# Substitutions in a minibinder against RluF

The target is the dual-specificity RNA pseudouridine synthase RluF from Chitinibacteraceae.

Target sequence: MTQELIRLSKRMVELGLCSRREADELIELGRVTVDGQVVDQLGSRVTLTQKVAVQAVKMQLHKQPDRVTLLLNKPVAYAAWPEAEGEAWQTLLNTEHRDVSDRTGFVLLKKALPHLQVPCGLDSAAQGLLVLTQDTRLQRSLATELEQEYLLWFDGELSAESLKLMNSRTKFDGAVLKPYKITRQSDQQLRIVLRAAIPDFLPALCESVGIQMRSCKRIRIGRIGLASLPEGQWRFLQSNERF

Starting binder: RRRRRRERRFERFARRFRREVRREVPDFTEEDREILRRFLRRARGMSDATRRREGRRFLYYFEFQQERRR

A model of the two together, with the target as the first chain:
């Protein structure tokens, strides 16, 4: 006699253990047992006679954000522009690279990953704050309106006249630039505030006045800064944080 | 045929760039090697001009990191 197989998630709903939405989350979180053994692969199948049980960890069921937004401290050599697919930075979105100080208690479900977009890009040789989000309103703000703050280290001599020239550009790559501001933080460091992410802009700007960019780090977007987020690690945006 | 010419140009670039890095950054760490590996993986698909430009930016970065370690 052939036993009928059905998806574990469907069986969980049939047994009244949870809703359909909750079933997938519970399986991924490792809270579902089948005949006493944990089954955590989505798409697993069970017979009608196997014992399906759910461990009641209510905290995890209430700890999913409505819309996923992540902050990543991007290392150099990861290019991150809006249309980039299969970029290596996706390989950092795992438990191993999650900031241990992330106190949200949220779980990043594999099904959320394809919906994350990078609306405010960052050059390969640059590092720092990268925002990954499925929130379409935030995507628009990140792409067109929010301030970005960078610290840039350079070599070469930078006169007050050259700094004034750096602050005077109205176009780059055929596009009109939004207002921006560059201030000198030290002999070899600039603070830069932009309102658009523009490929190659900051290196080209340095070149135009005869200085060489050595390091470029985005430290803030809107009201959200890197703070203590370690390089190469990510965390969830907290519920009380706003860009 | 076209594919093979581009691969040869990339391989020459990669050899020259590694030599330049070794010369200019004698204190080259394992972390630096991983960054270099990631850059070169991407550089394979770049034009010659883009490779040169990106390579120069990464050389400056490696030099800066070396200076900070002192």
């Amino acid at each position: 006699m052939t036993q009928e197989l059905i998806r574990l998630s469907k069986r969980m709903v049939e047994l009244g253990l949870c809703s359909r939405r909750e079933a997938d989350e519970l399986i991924e979180l490792g809270r579902v047992t089948v005949d006493g053994q944990v089954v955590d692969q989505l798409g697993s199948r069970v017979t009608l006679t196997q014992k399906v049980a759910v461990q009641a960890v209510k905290m995890q069921l209430h700890k999913q954000p409505d819309r996923v937004t992540l902050l990543l401290n991007k290392p150099v050599a990861y290019a991150a522009w809006p249309e980039a697919e299969g970029e290596a930075w996706q390989t950092l979105l795992n438990t191993e690279h999650r900031d241990v100080s992330d106190r949200t208690g949220f779980v990043l479900l594999k099904k959320a990953l394809p919906h994350l977009q990078v609306p405010c890009g960052l050059d390969s040789a640059a590092q720092g704050l990268l925002v990954l989000t499925q929130d379409t309103r935030l995507q628009r703000s990140l792409a067109t309106e929010l301030e970005q703050e960078y610290l840039l280290w350079f070599d070469g001599e930078l006169s007050a006249e050259s700094l004034k020239l750096m602050n005077s550009r109205t176009k780059f790559d055929g596009a009109v630039l939004k207002p921006y501001k560059i201030t000198r933080q030290s002999d070899q460091q600039l603070r830069i505030v932009l309102r658009a992410a523009i490929p190659d802009f900051l290196p080209a700007l340095c070149e135009s006045v005869g200085i060489q960019m050595r390091s470029c780090k985005r430290i803030r977007i809107g009201r959200i800064g890197l703070a203590s987020l370690p390089e190469g690690q990510w965390r969830f945006l907290q519920s009380n944080e706003r860009f | 045929r076209r594919r093979r010419r581009r691969e040869r140009r990339f391989e020459r670039f990669a050899r020259r760039f590694r030599r330049e890095v070794r010369r200019e950054v004698p204190d080259f760490t394992e972390e630096d090697r991983e960054i270099l590996r990631r850059f070169l993986r991407r550089a394979r698909g770049m034009s010659d001009a883009t490779r040169r430009r990106e390579g120069r930016r990464f050389l400056y970065y490696f030099e800066f990191q070396q200076e900070r370690r002192r």

All structures and binding outcomes here are computed predictions, not measurements.

## Round 1: R53W

With the starting binder as the reference, what does R53W do?

Prediction: The modelled interaction gets much weaker. R53, in the binder's third helix, only grazes target D200. With tryptophan there, the binder has no reliable placement, a loss that so faint a contact does not explain.

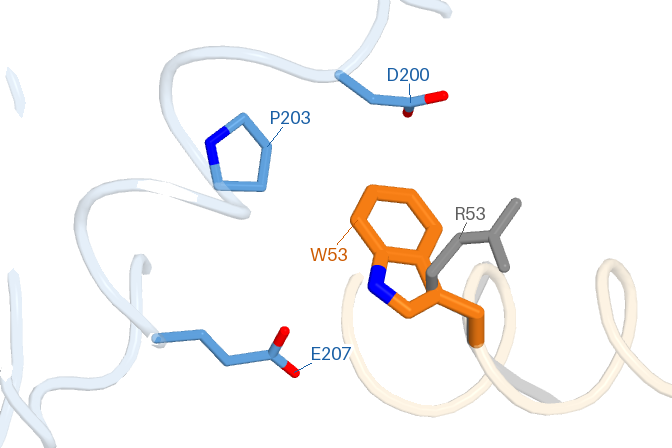
R53W overlaid on the reference pose near D200, P203 and E207, with the old side chain gray, the new one orange and target residues blue. The close-ups each come from a single predicted structure, whose polar contacts are dashed; the text goes by what most predictions agree on, which may be fewer bonds.

## Round 2: R57K

How does lysine compare with arginine at binder position 57?

Prediction: It gives a much weaker modelled interaction. R57, in helix 3, lies against target A125 and P203 and forms a salt bridge with D200. Lysine keeps the charge, yet the pose becomes uncertain, suggesting that arginine's reach or flat end group matters.

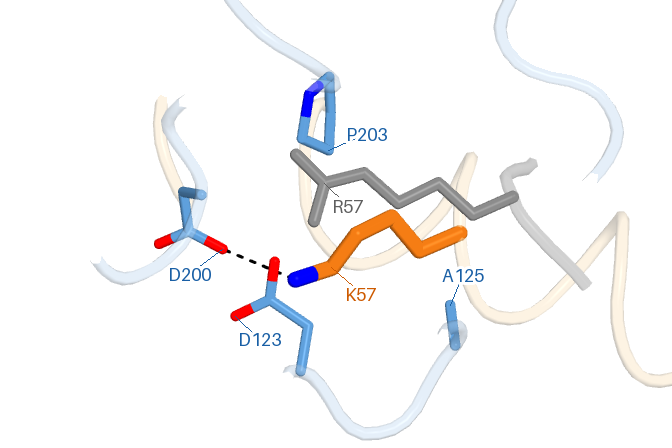
R57K beside target D123, A125, D200 and P203.

## Round 3: E63W

What follows from E63W?

Prediction: The modelled interaction weakens sharply. Binder E63, in helix 3, pairs with target R214. Tryptophan cannot supply that negative charge, which may be why no dependable pose emerges.

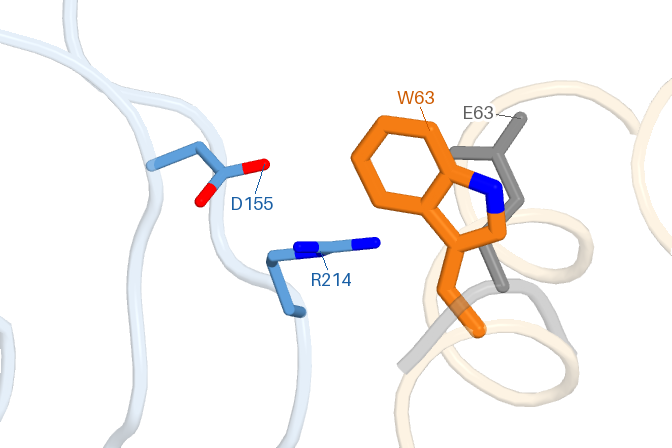
E63W overlaid on the reference pose near target D155 and R214.

## Round 4: R38Y

What happens with tyrosine at binder position 38?

Prediction: The modelled interaction becomes far weaker. From helix 2, R38 hydrogen-bonds to the backbone of target V76 and rests against A77 and Y78. A rigid ring probably cannot follow the same path along this loop, and the pose is unresolved.

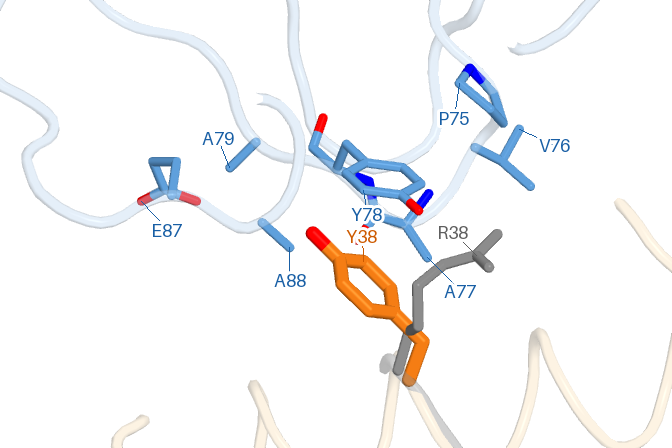
R38Y overlaid on the reference pose near target V76, A77, Y78 and A79.

## Round 5: G45S/R53W/Y60A

How do these substitutions fare together?

Prediction: They greatly weaken the modelled interaction. In the reference, binder G45 in helix 2 has no stable target contact, R53 brushes target D200, and binder Y60 in helix 3 leans on target Q212. The variant cannot be placed reliably. Since R53W alone has the same effect, this says little about the other substitutions.

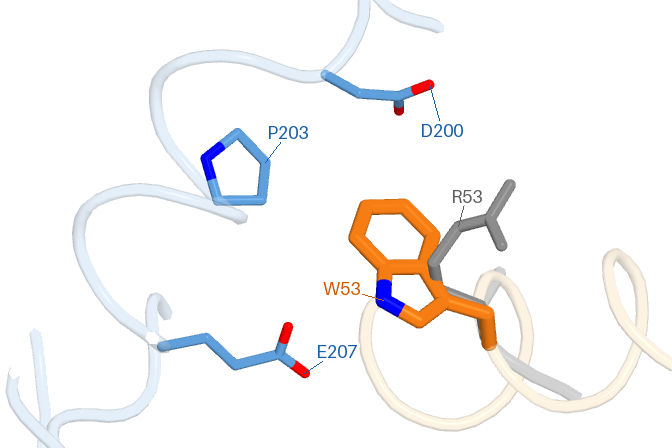
R53W overlaid on the reference pose near target D200, P203 and E207.

## Round 6: E31R/R42L/R53W

What does this combination do?

Prediction: The modelled interaction gets much stronger, and this variant becomes the reference. In binder helix 2, E31R replaces a like-charge encounter with target E231 by a salt bridge. R42L trades contact with target A79 and a hydrogen bond to S124 for nonpolar packing on A77. Binder W53 hydrogen-bonds to target D200 and spreads across it, P203, A204 and E207.

Nearby, binder E54 gains a hydrogen bond to target S124, and binder R57 switches its salt bridge from target D200 to E207. Charge matching and added packing plausibly both help, but no single substitution can be credited. R53W, unfavorable alone, evidently depends on its context.

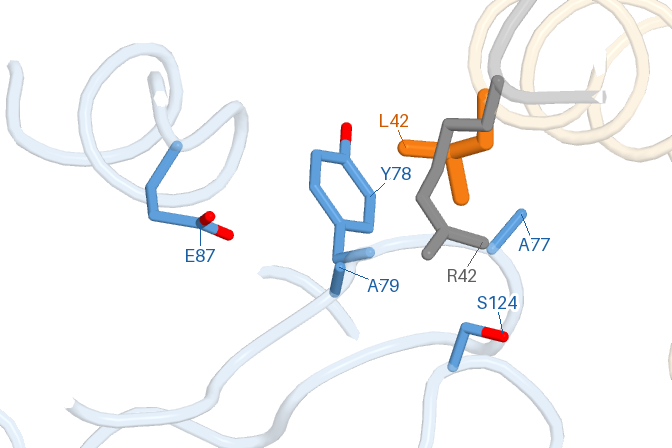
R42L beside target A77, Y78, A79, E87 and S124.

## Round 7: R57F

How does the reference respond to R57F?

Prediction: Its modelled interaction weakens greatly. Binder R57 bridges to target E207 while lying against A125 and P203. Phenylalanine removes that charge pairing, which may matter in this background, where the pose turns uncertain.

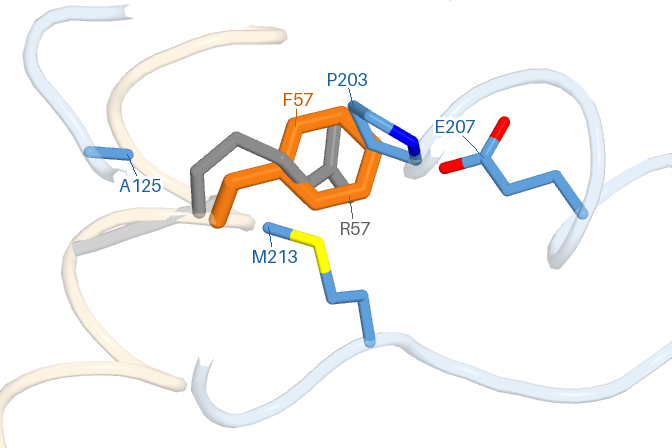
R57F overlaid on the reference pose near target A125, P203, E207 and M213.

## Round 8: R38I/E54L/Y61Q

What is the joint effect of these substitutions?

Prediction: A far weaker modelled interaction results, with no trustworthy pose. Isoleucine cannot make binder R38's side-chain hydrogen bond to target V76. E54L relieves a like-charge approach to target D200 but forfeits the hydrogen bond to S124. Y61Q removes a helix 3 ring that covers target V76. Any of these losses could contribute.

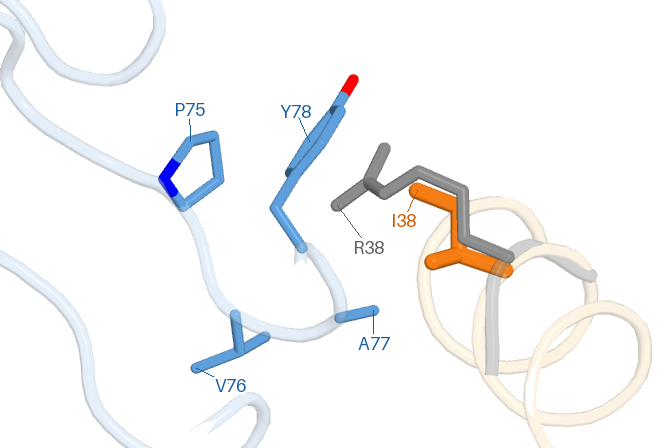
R38I overlaid on the reference pose near target P75, V76, A77 and Y78.

## Round 9: R38E/L42F/R57K

How does this variant compare with the reference?

Prediction: The modelled interaction is much weaker, and the binder's placement is unclear. Glutamate cannot donate binder R38's hydrogen bond to target V76, L42F adds bulk beside target A77, and R57K shortens the partner of target E207. The effects are inseparable, though they agree with earlier losses at binder positions 38 and 57.

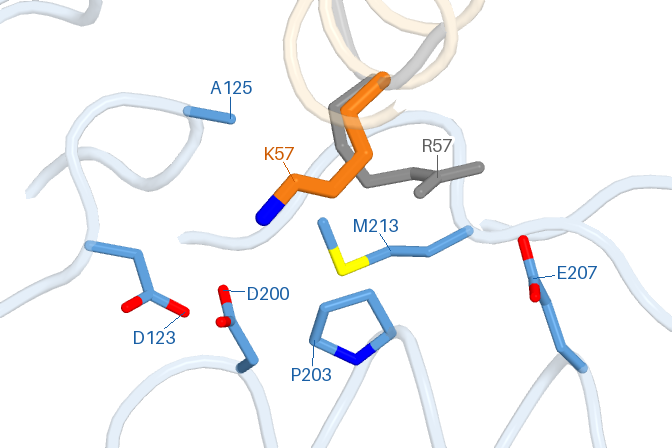
R57K overlaid on the reference pose near target A125, D200, P203 and E207.

## Round 10: R31Q/F39R/Y60H

What comes of making these substitutions at once?

Prediction: They leave the modelled interaction far weaker. R31Q removes the charge facing target E231. F39R puts a charge in helix 2 where phenylalanine skims target A77, and Y60H changes the ring resting on target Q212 and M213. With no reliable pose, the cause remains open.

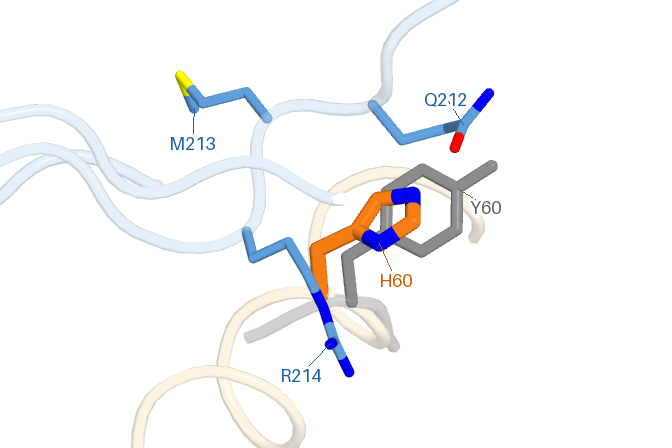
Y60H overlaid on the reference pose near target Q212, M213 and R214.

## Round 11: Y60A

What does Y60A do on its own?

Prediction: The modelled interaction gets stronger, and Y60A is carried into the reference. Binder Y60 touches target Q212 and M213, whereas alanine touches only Q212. Lost contact does not explain a gain. Alanine may favor the helix or let it sit more easily against the target strand.

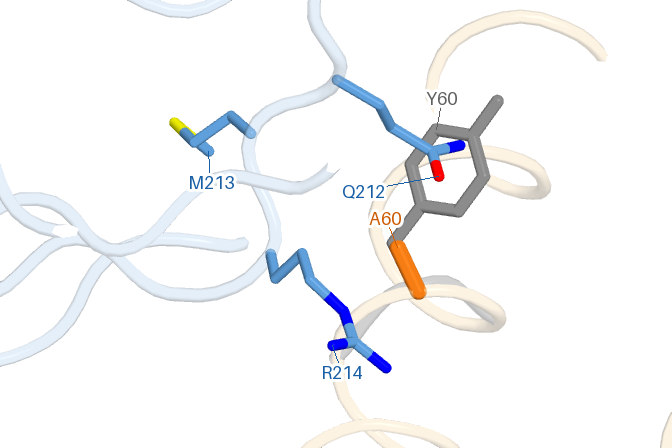
Y60A beside target Q212, M213 and R214.

## Round 12: L40V/G45S/F64G

How does the reference take this set?

Prediction: Its modelled interaction gets much weaker. Binder positions 40 and 45, in helix 2, have no lasting target contact before or after. F64, in helix 3, lies across target W153, R214 and S215. Glycine loses this packing, and binder E67's salt bridge to target R214 also disappears. F64G is the likeliest cause, although the other substitutions could disturb the fold.

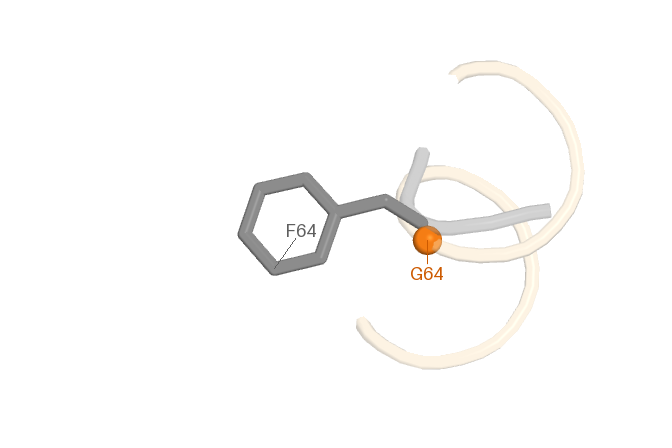
F64G with the old binder overlaid on the new pose, where no target residue is near enough to draw.

## Round 13: F58V

What happens with valine at binder position 58?

Prediction: The modelled interaction weakens. F58 reaches from helix 3 to target V76, A77, S124 and A125. Valine retains only A125, and binder I35 loses contact with target V76. The large ring appears to bridge these target loops better than a small hydrophobic group.

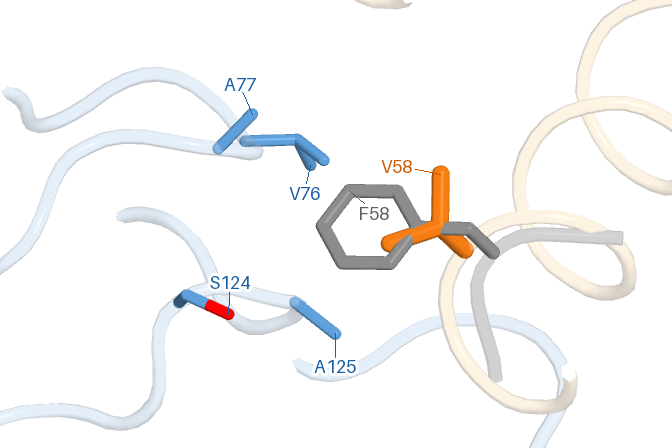
F58V beside target V76, A77, S124 and A125.

## Round 14: R16E/T50K/R57F

What do these substitutions do in combination?

Prediction: The modelled interaction stays about the same, and the reference is kept. Binder position 16, in helix 1, stays clear of the target. T50K, in helix 3, creates a salt bridge with target D200, while binder W53 loses its hydrogen bond there. Binder F57 keeps contact with target P203 and adds M213, giving up A125 and the E207 salt bridge.

R57F is thus tolerated here, unlike in round 7. K50 may compensate, but R16E and Y60A also distinguish the two variants.

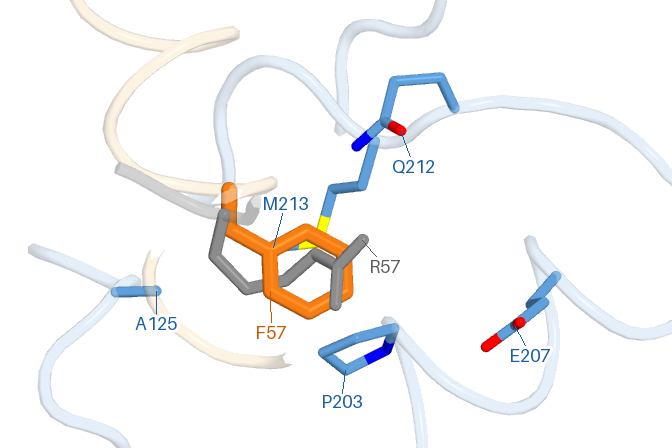
R57F beside target A125, P203, E207, Q212 and M213.

## Round 15: R31K/Y61R/E67K

How does this combination fare?

Prediction: The modelled interaction becomes much weaker, and no pose is dependable. R31K keeps a positive charge for target E231 but shortens its reach. Y61R puts a charge against nonpolar target V76. E67K, in helix 3, turns the partner of target R214 into a like charge. The latter two look more disruptive, but neither is isolated.

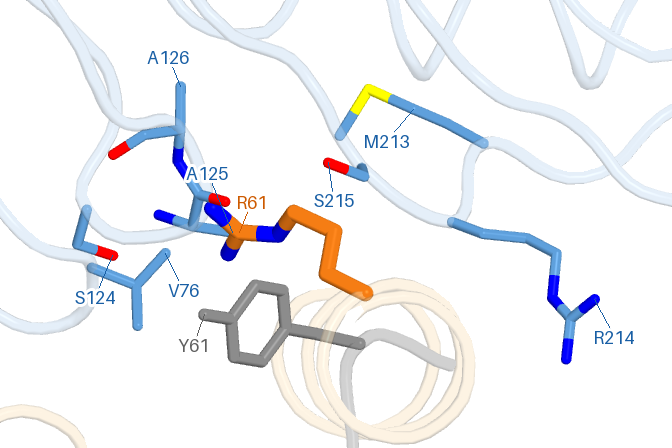
Y61R overlaid on the reference pose near target V76, A125, M213 and R214.

## The resulting design: E31R/R42L/R53W/Y60A

The best design comes from round 11, with a confidently modelled interface and a predicted interaction much stronger than at the start.

Final binder: RRRRRRERRFERFARRFRREVRREVPDFTERDREILRRFLRLARGMSDATRRWEGRRFLAYFEFQQERRR

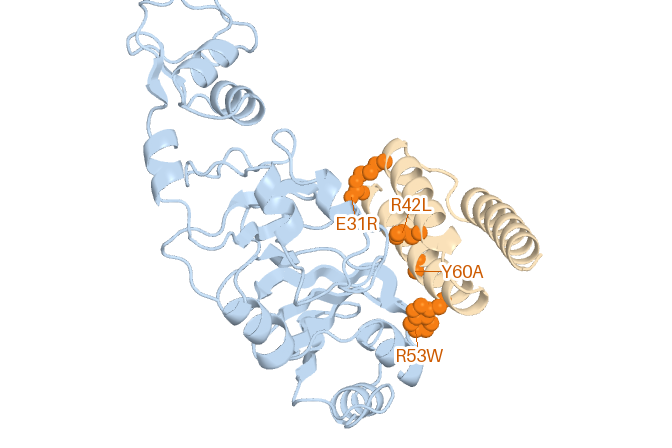
The final complex, with the target pale blue, the binder pale orange and side chains that differ from the start as orange spheres.

## What this target wants

The predictions favor a large hydrophobic ring at binder position 58, between the target's V76 and A125 loops, and probably another at 64, against W153 and R214. Binder I35, L42 and Y61 add packing around target V76 to A79, where binder R38 supplies a backbone hydrogen bond. Binder W53 suits the surface around target P203 when accompanied by E31R/R42L, and alanine is preferred to tyrosine at binder position 60.

The favored design also matches charges: binder R31 faces target E231, binder R56 and R57 face target E207, and binder E67 faces target R214. The predictions argue against replacing R38, shrinking F58 or F64, and changing R57 without other substitutions. They also discourage losing acidic partners for target R214, although the evidence for binder E67, like that for F64, comes only from combined substitutions.